The nanobody covered a largely hydrophobic surface of its target, a putative quinol monooxygenase from Rhizobium. The patch ran along helices and a connecting loop onto an adjacent strand, with a few charged side chains among the nonpolar ones.

Target sequence: MVRLKIHPGKLDEFKRIAADSIRVAREKDTGTIRYDIFLNDNETEAVVYEEFANPAARLEHLANLDGNVAGMLAIVDMQAVVSF

Starting nanobody sequence: EVQLVESGGGLVQAGGSLRLSCAASGFSISNSISYWYRQAPGKEREWVAAIMLGGSTHYADSVKGRFTISRDNSKNTVYLQMNSLKPEDTAVYYCNVLHFDSQAQFVEYWGQGTQVTVSS

Computed backbone of the complex, before any changes:
């Protein structure tokens, strides 16, 4: 689980990148068990629930996302990480 | 002890070049995603460049064609080559690293920053 604080004014860009990232994971990942993104009620923070079959599956996921990871990290602050 | 130490900043005339270094200690940079950010006085922090685990590179539009991020695993260092510098590039530059362990868990590290000042 990863907690993100969305930079002010970046909500629409966040939603676009998040939606594209979920689609990429569904189409390209082979070892991803769960990759879900939830916004809080006032849409200022998000939680990413991620679960992978093994460490190699996580690295595959990051490689498939590629520039989406860079774009996401450009518009959020990461706050917490919990892996399953 | 883990540290990221940026260096290479300074005062340079417009059109000049600088190379920033981000030297890591306490972990191997080879298993990381590395970023450069910058922050000018009174402005929000701005992402500049990224180098991914597999070595692909990504840049903000404002620096494409002028800046190059690279990683030298033998020196445990990430670089930002800045060419054709403009006064608008004046900022404190920060190195940010997501380091991945053998279980693909990660920790985020930040450097203290290095000042770049571009005079007209």
């Amino acid at each position: 689980m990863v907690r993100l604080k969305i930079h002010p004014g970046k909500l629409d860009e966040f939603k676009r990148i998040a939606a594209d990232s979920i689609r990429v994971a569904r189409e390209k990942d082979t070892g991803t068990i769960r990759y879900d993104i939830f916004l809080n009620d006032n849409e200022t923070e998000a939680v990413v629930y991620e679960e992978f079959a093994n460490p190699a599956a996580r690295l595959e996921h990051l490689a498939n996302l590629d520039g989406n990871v860079a774009g996401m990290l450009a518009i959020v602050d990461m706050q917490a990480v919990v892996s399953f | 002890e883990v540290q990221l130490v940026e260096s290479g900043g300074g005062l340079v005339q417009a059109g000049g070049s600088l190379r920033l270094s981000c030297a890591a200690s306490g972990f191997s940079i080879s298993n990381s995603i590395s970023y450069w950010y910058r922050q000018a006085p009174g402005k929000e922090r701005e992402w500049v460049a990224a180098i991914m685990l597999g070595g692909s590179t990504h840049y903000a539009d404002s620096v494409k064609g002028r800046f190059t991020i690279s990683r030298d695993n033998s020196k445990n260092t990430v670089y930002l080559q800045m060419n054709s510098l403009k006064p608008e590039d004046t900022a404190v530059y920060y190195c940010n690293v997501l380091h991945f362990d053998s279980q693909a868990q990660f920790v985020e590290y930040w450097g203290q920053g290095t000042q770049v000042t571009v005079s007209s």

Residues are numbered sequentially along each chain, not by an antibody scheme, and substitutions always refer to the binder. All structures and binding outcomes were predicted in silico, and none was measured.

At the start, the binder's CDR2 lay over target Asp66 to Ala70, with Ser56 hydrogen bonded to Asp66. CDR3 covered target Pro55, Arg58, Leu59, Leu62, Met78 and Val81. Tyr35 in CDR1 and framework residues Tyr37 and Trp47 met target Leu73 and Ala74, while framework Arg45 formed a salt bridge with target Asp77. Each step was compared with the template, the best design up to that point.

## Step 1: Positions 56, 98 and 106

Ser56Asp/Leu98Ile/Phe106Ile underperformed the starting design by a wide margin in silico, and no reliable pose emerged. The substitutions put a carboxylate where Ser56 had bonded to target Asp66 and reshaped two CDR3 side chains resting on target Met78. Charge repulsion or poorer packing could have been responsible.

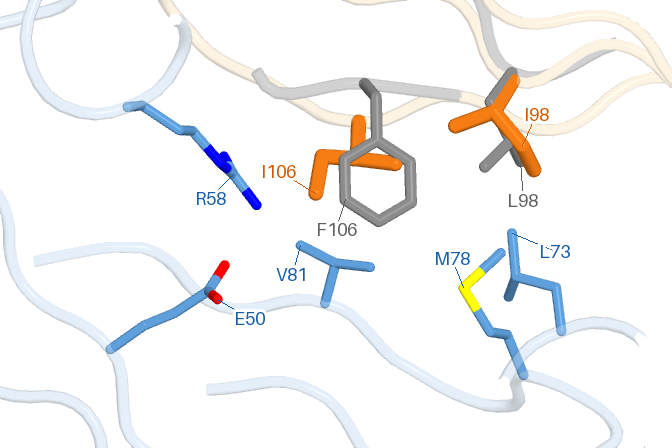
Phe106Ile and Leu98Ile, laid onto the template's pose near target Arg58, Leu73, Met78 and Val81, with old side chains gray, new ones orange and target residues blue. These views use one predicted model apiece and draw its polar contacts as dashes; the discussion ignores those that don't recur across predictions.

## Step 2: Positions 100, 105 and 106

Phe100Leu/Gln105Asn/Phe106Met left the modelled interaction about the same, and the template stayed. Within CDR3, Leu100 added target Leu59 to the existing Leu62 contact, and Asn105 bonded to target Arg58 instead of Ser83. Met106 exchanged target Arg58, Met78 and Val81 for Leu62. Gains and losses may have cancelled.

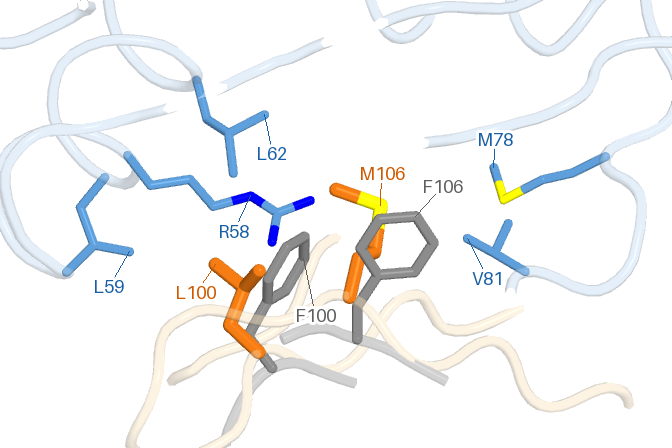
Phe106Met and Phe100Leu with target Arg58, Leu59, Leu62, Met78 and Val81.

## Step 3: Position 103

Gln103Leu weakened the modelled interaction and was discarded. The CDR3 glutamine had only grazed target Pro55, and the variant could not be placed with confidence. So marginal a contact did not explain the loss.

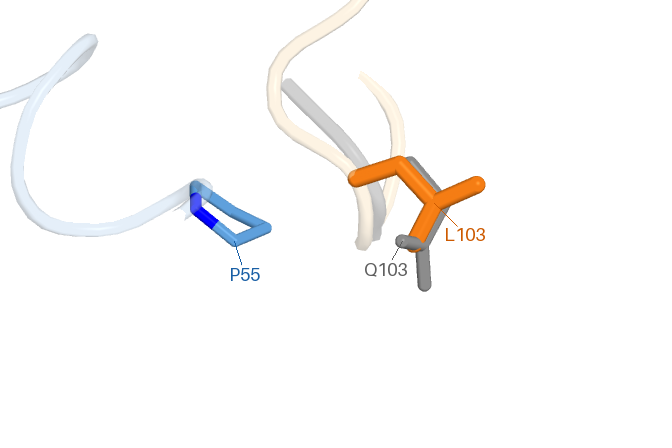
Gln103Leu beside target Pro55.

## Step 4: Positions 58, 103 and 108

His58Tyr/Gln103Asn/Glu108Gln outperformed the starting design in silico and became the template. In CDR2, Tyr58 kept the histidine's packing on target Gly67 and Ala70, added packing on Asp66, and hydrogen bonded to Asp66 and the Gly67 backbone. Binder Met52 also gained target Ala70.

Asn103 remained peripheral, and Gln108 only brushed target Met78, against which the glutamate had packed. The longer, hydroxyl-bearing ring of tyrosine was the likeliest source of the gain, although it was not introduced alone.

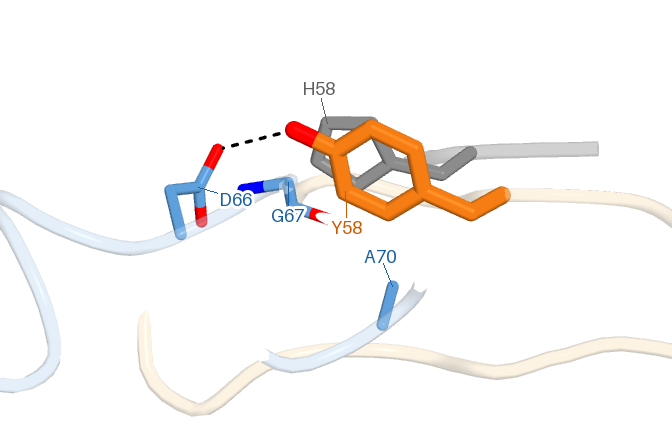
His58Tyr with target Asp66, Gly67 and Ala70.

## Step 5: Positions 56, 98 and 106

With Ser56Glu/Leu98Trp/Phe106Lys, the modelled interaction became far weaker and no dependable pose remained. An acid again replaced the serine facing target Asp66. Tryptophan may have crowded target Met78, and lysine brought a charge where Phe106 had rested on nonpolar target Val2 and Met78. The three effects could not be separated.

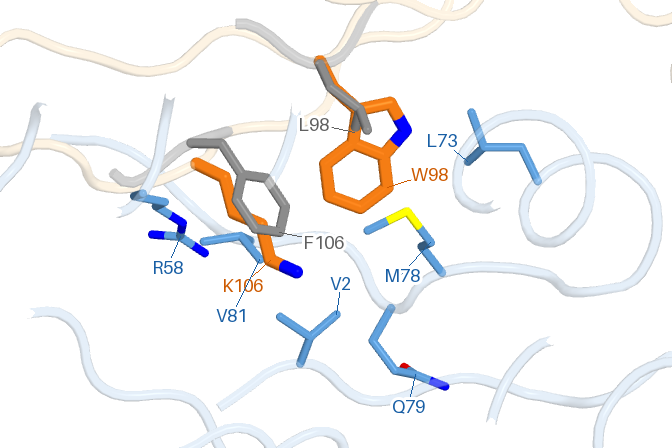
Phe106Lys and Leu98Trp, laid onto the template's pose near target Val2, Leu73, Met78 and Val81.

## Step 6: Position 35

Tyr35Arg performed on a par with the template in silico and was not kept. Arginine preserved the packing on target Leu73 and added a hydrogen bond to its backbone, but the salt bridge between binder Arg45 and target Asp77 disappeared. One polar contact seemed to have been traded for another.

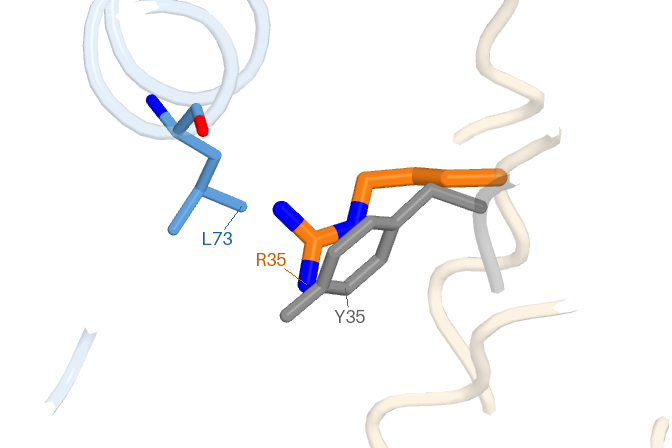
Tyr35Arg against target Leu73.

## Step 7: Positions 56, 58 and 103

Ser56Arg/Tyr58Lys/Asn103Tyr underperformed heavily in silico, leaving the pose uncertain. Both CDR2 residues that had bonded to target Asp66 became long cations, while peripheral position 103 gained a ring. Opposite charge was evidently not enough in this combination, perhaps because flexible chains could not reproduce the fit of serine and tyrosine.

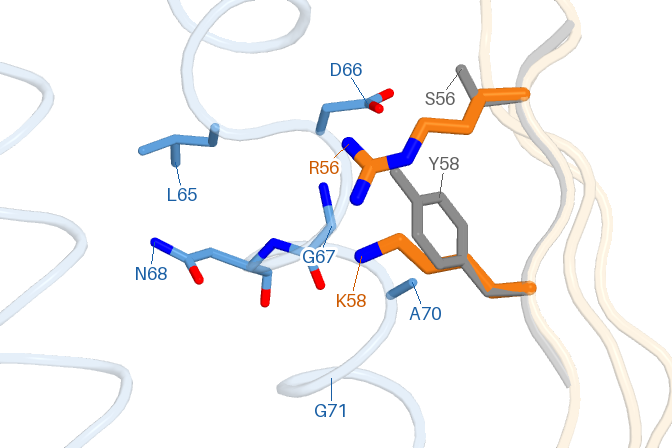
Tyr58Lys and Ser56Arg, laid onto the template's pose near target Asp66, Gly67 and Ala70.

## Step 8: Positions 98, 100 and 103

Leu98Ile/Phe100Leu/Asn103Leu made the modelled interaction much weaker, with no trustworthy pose. Leu98 and Phe100 had packed on target Met78 and Leu62, respectively, and both replacements were still hydrophobic. Leucine at 103 had already been unfavorable alone, and branching near the backbone at 98 may have added to the cost.

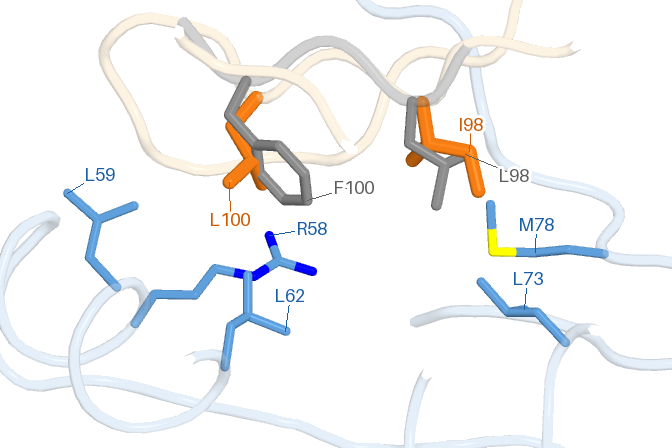
Phe100Leu and Leu98Ile with target Leu59, Leu62, Leu73 and Met78.

## Step 9: Position 58

Tyr58Arg alone was enough to weaken the modelled interaction sharply, and no credible pose was found. Tyrosine had lain across target Gly67 and Ala70 while bonding to Asp66 and the Gly67 backbone. Arginine could in principle pair with the aspartate, so the result suggested that ring shape and hydroxyl placement mattered more than charge.

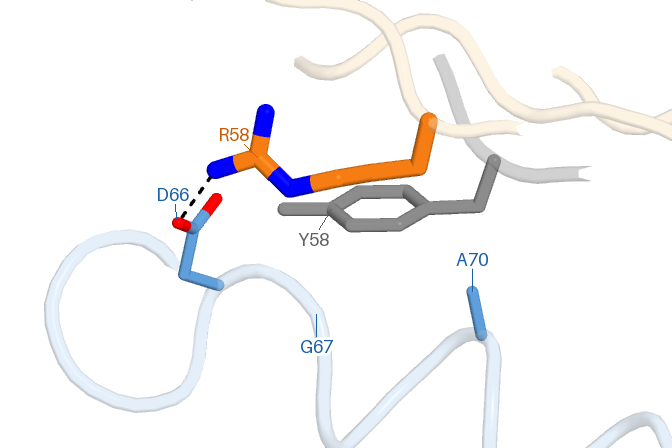
Tyr58Arg with target Asp66, Gly67 and Ala70.

## Step 10: Positions 54, 105 and 106

Gly54Arg/Gln105Asn/Phe106Met strengthened the modelled interaction, and all three substitutions were carried forward. In CDR2, Arg54 packed on target Ala63, where glycine had made no lasting contact. Met106 retained target Val2 and Met78 and added Val81, while Asn105 only skimmed the surface. Binder Trp47 also reached target Leu73.

The two CDR3 substitutions had been part of the neutral step 2. This hinted at a role for Arg54, but the different background prevented a firm assignment.

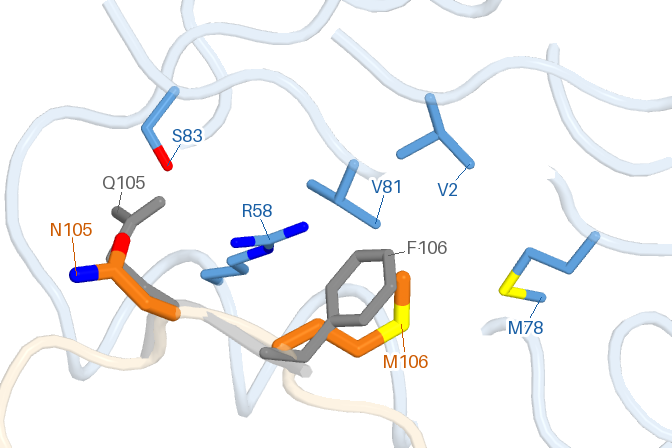
Phe106Met and Gln105Asn with target Val2, Arg58, Met78, Val81 and Ser83.

## Step 11: Position 35

Tyr35Leu outperformed the template in silico and replaced it. Leucine packed on target Leu73, as tyrosine had, and binder Leu98 now joined that contact while Trp47 withdrew from it. The smaller aliphatic side chain plausibly let the two binder leucines close around the target leucine.

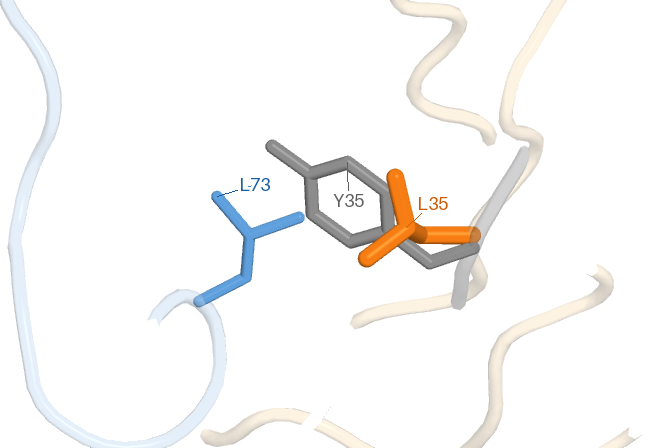
Tyr35Leu against target Leu73.

## Step 12: Position 56

Ser56Asp, this time on its own, underperformed in silico and was dropped. The aspartate still touched target Asp66, but two neighboring negative charges took the place of a hydrogen bond. The lost bond and the repulsion offered a likely explanation, which may also have applied in steps 1 and 5.

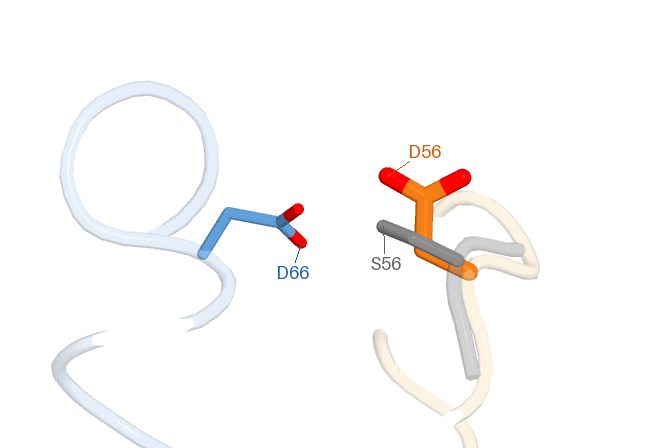
Ser56Asp beside target Asp66.

## Step 13: Positions 58, 100 and 107

The modelled interaction weakened with Tyr58Trp/Phe100Met/Val107Leu. Trp58 still covered target Gly67 and Ala70 but made neither of the tyrosine's hydrogen bonds, the most evident loss. Met100 added target Arg58 to Leu59 and Leu62, and position 107 stayed off the target. New contacts from binder Asn105 to target Ser83 and from Gln108 to the target Met78 backbone did not compensate.

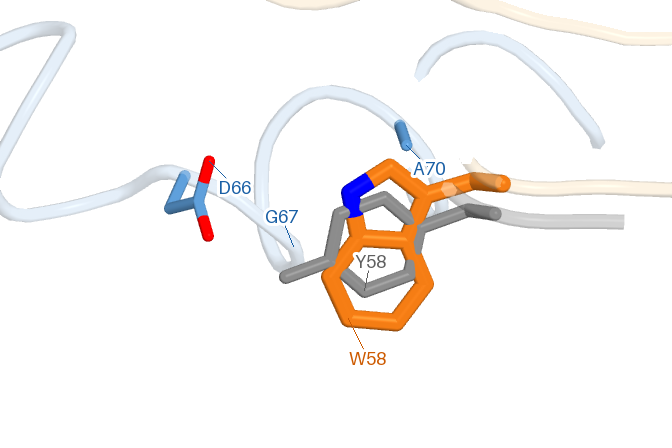
Tyr58Trp with target Asp66, Gly67 and Ala70.

## Step 14: Positions 35, 56 and 58

Leu35Phe/Ser56Asn/Tyr58Asn fell far below the template in silico and gave no convincing pose. A ring returned to the position facing target Leu73, and both partners of target Asp66 became amides. Asparagine can form hydrogen bonds, but at 58 it probably lacked the reach and flat surface of tyrosine.

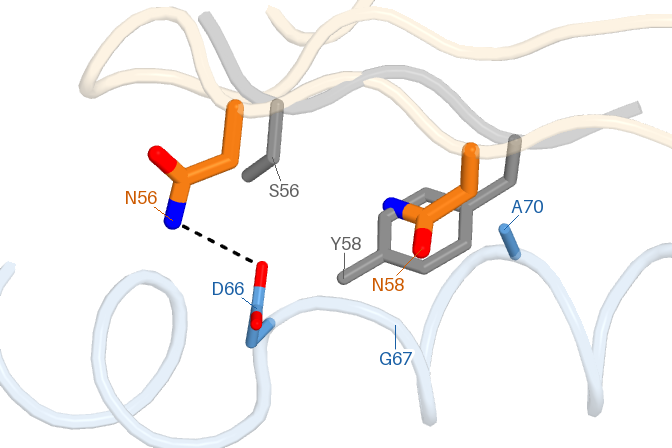
Tyr58Asn and Ser56Asn with target Asp66, Gly67 and Ala70.

## Step 15: Position 102

Ser102Glu made no appreciable difference to the modelled interaction and was not adopted. Both side chains made only glancing contact with target Pro55, although binder Asn105 gained packing on target Ser83. This CDR3 position appeared exposed enough to tolerate a charge.

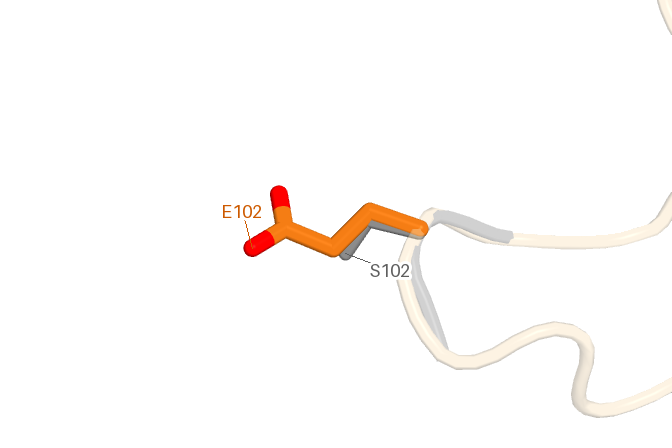
Ser102Glu, with no target residue close enough to be drawn.

## Step 16: Positions 35, 58 and 98

A much weaker modelled interaction followed Leu35Asn/Tyr58His/Leu98Ser. Asn35 scarcely reached target Leu73, and Ser98 lost both Leu73 and Met78. His58 kept target Gly67 and Ala70 but lacked the hydrogen bonds. Small polar residues seemed ill suited to the hydrophobic patch, though the reversion at 58 may have shared the cost.

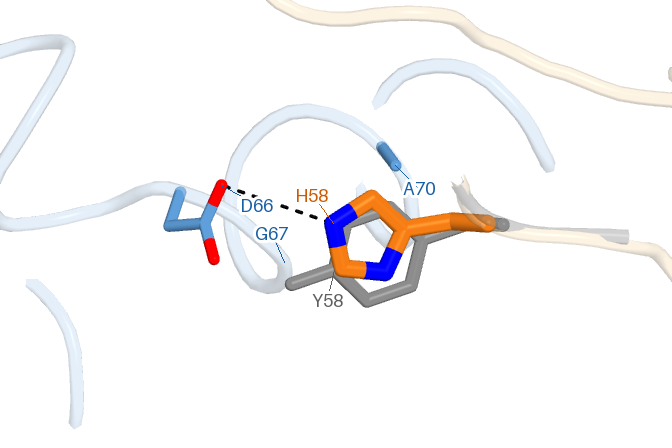
Tyr58His with target Asp66, Gly67 and Ala70.

## Step 17: Positions 35, 98 and 102

Leu35Ile/Leu98Met/Ser102Thr underperformed in silico, so the template was retained. Ile35 kept target Leu73, Met98 kept Leu73 and Met78, and Thr102 remained marginal. However, binder Arg45 lost its salt bridge to target Asp77, and Met106 left target Met78. Even conservative changes of shape apparently disturbed contacts elsewhere.

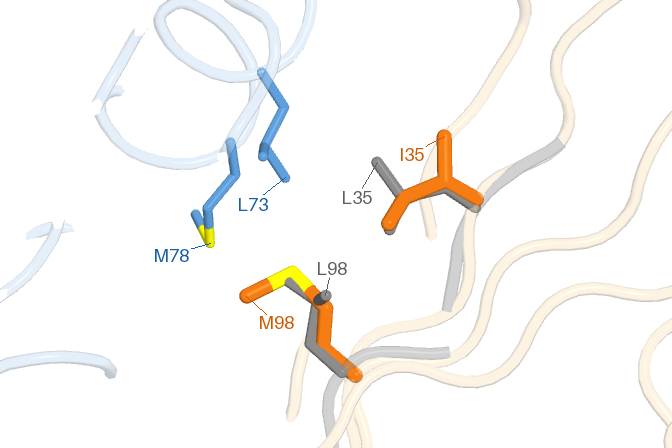
Leu98Met and Leu35Ile with target Leu73 and Met78.

## What the predictions favor

The best design came from step 11 and carried Tyr35Leu/Gly54Arg/His58Tyr/Gln103Asn/Gln105Asn/Phe106Met/Glu108Gln. It far outperformed the start in silico, although its predicted interface was only moderately confident.

Final nanobody sequence: EVQLVESGGGLVQAGGSLRLSCAASGFSISNSISLWYRQAPGKEREWVAAIMLRGSTYYADSVKGRFTISRDNSKNTVYLQMNSLKPEDTAVYYCNVLHFDSNANMVQYWGQGTQVTVSS

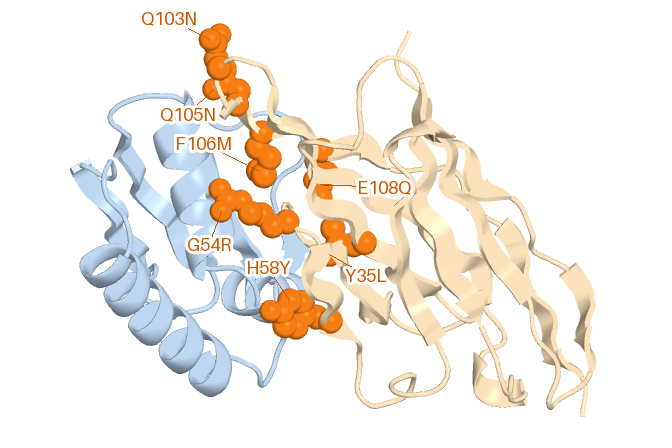
The final complex, with the target pale blue, the binder pale orange and side chains that differ from the start as orange spheres.

The predictions favor nonpolar side chains of suitable shape over target Leu73 and Met78, with leucine at binder positions 35 and 98 and methionine alongside at 106. Every variant that replaced Leu98 underperformed, though always with other substitutions present. Around target Asp66, they favor neutral hydrogen bond donors: a small serine at 56 and a tyrosine at 58, whose ring also covers target Gly67 and Ala70.

Supporting contacts came from binder Phe100 on target Leu59 and Leu62, Leu53 on target Leu62, and Arg54 on target Ala63. Binder Tyr37, Arg45, Trp47, Met52 and Ala104 held their contacts from start to finish but were never varied, so their contributions remain untested.

The predictions argue against an acid at 56, arginine or other replacements for tyrosine at 58, leucine at 103, and probably small polar residues at 35 and 98. On this surface they favor close hydrophobic fit and well-placed hydrogen bonds over simply adding a complementary charge.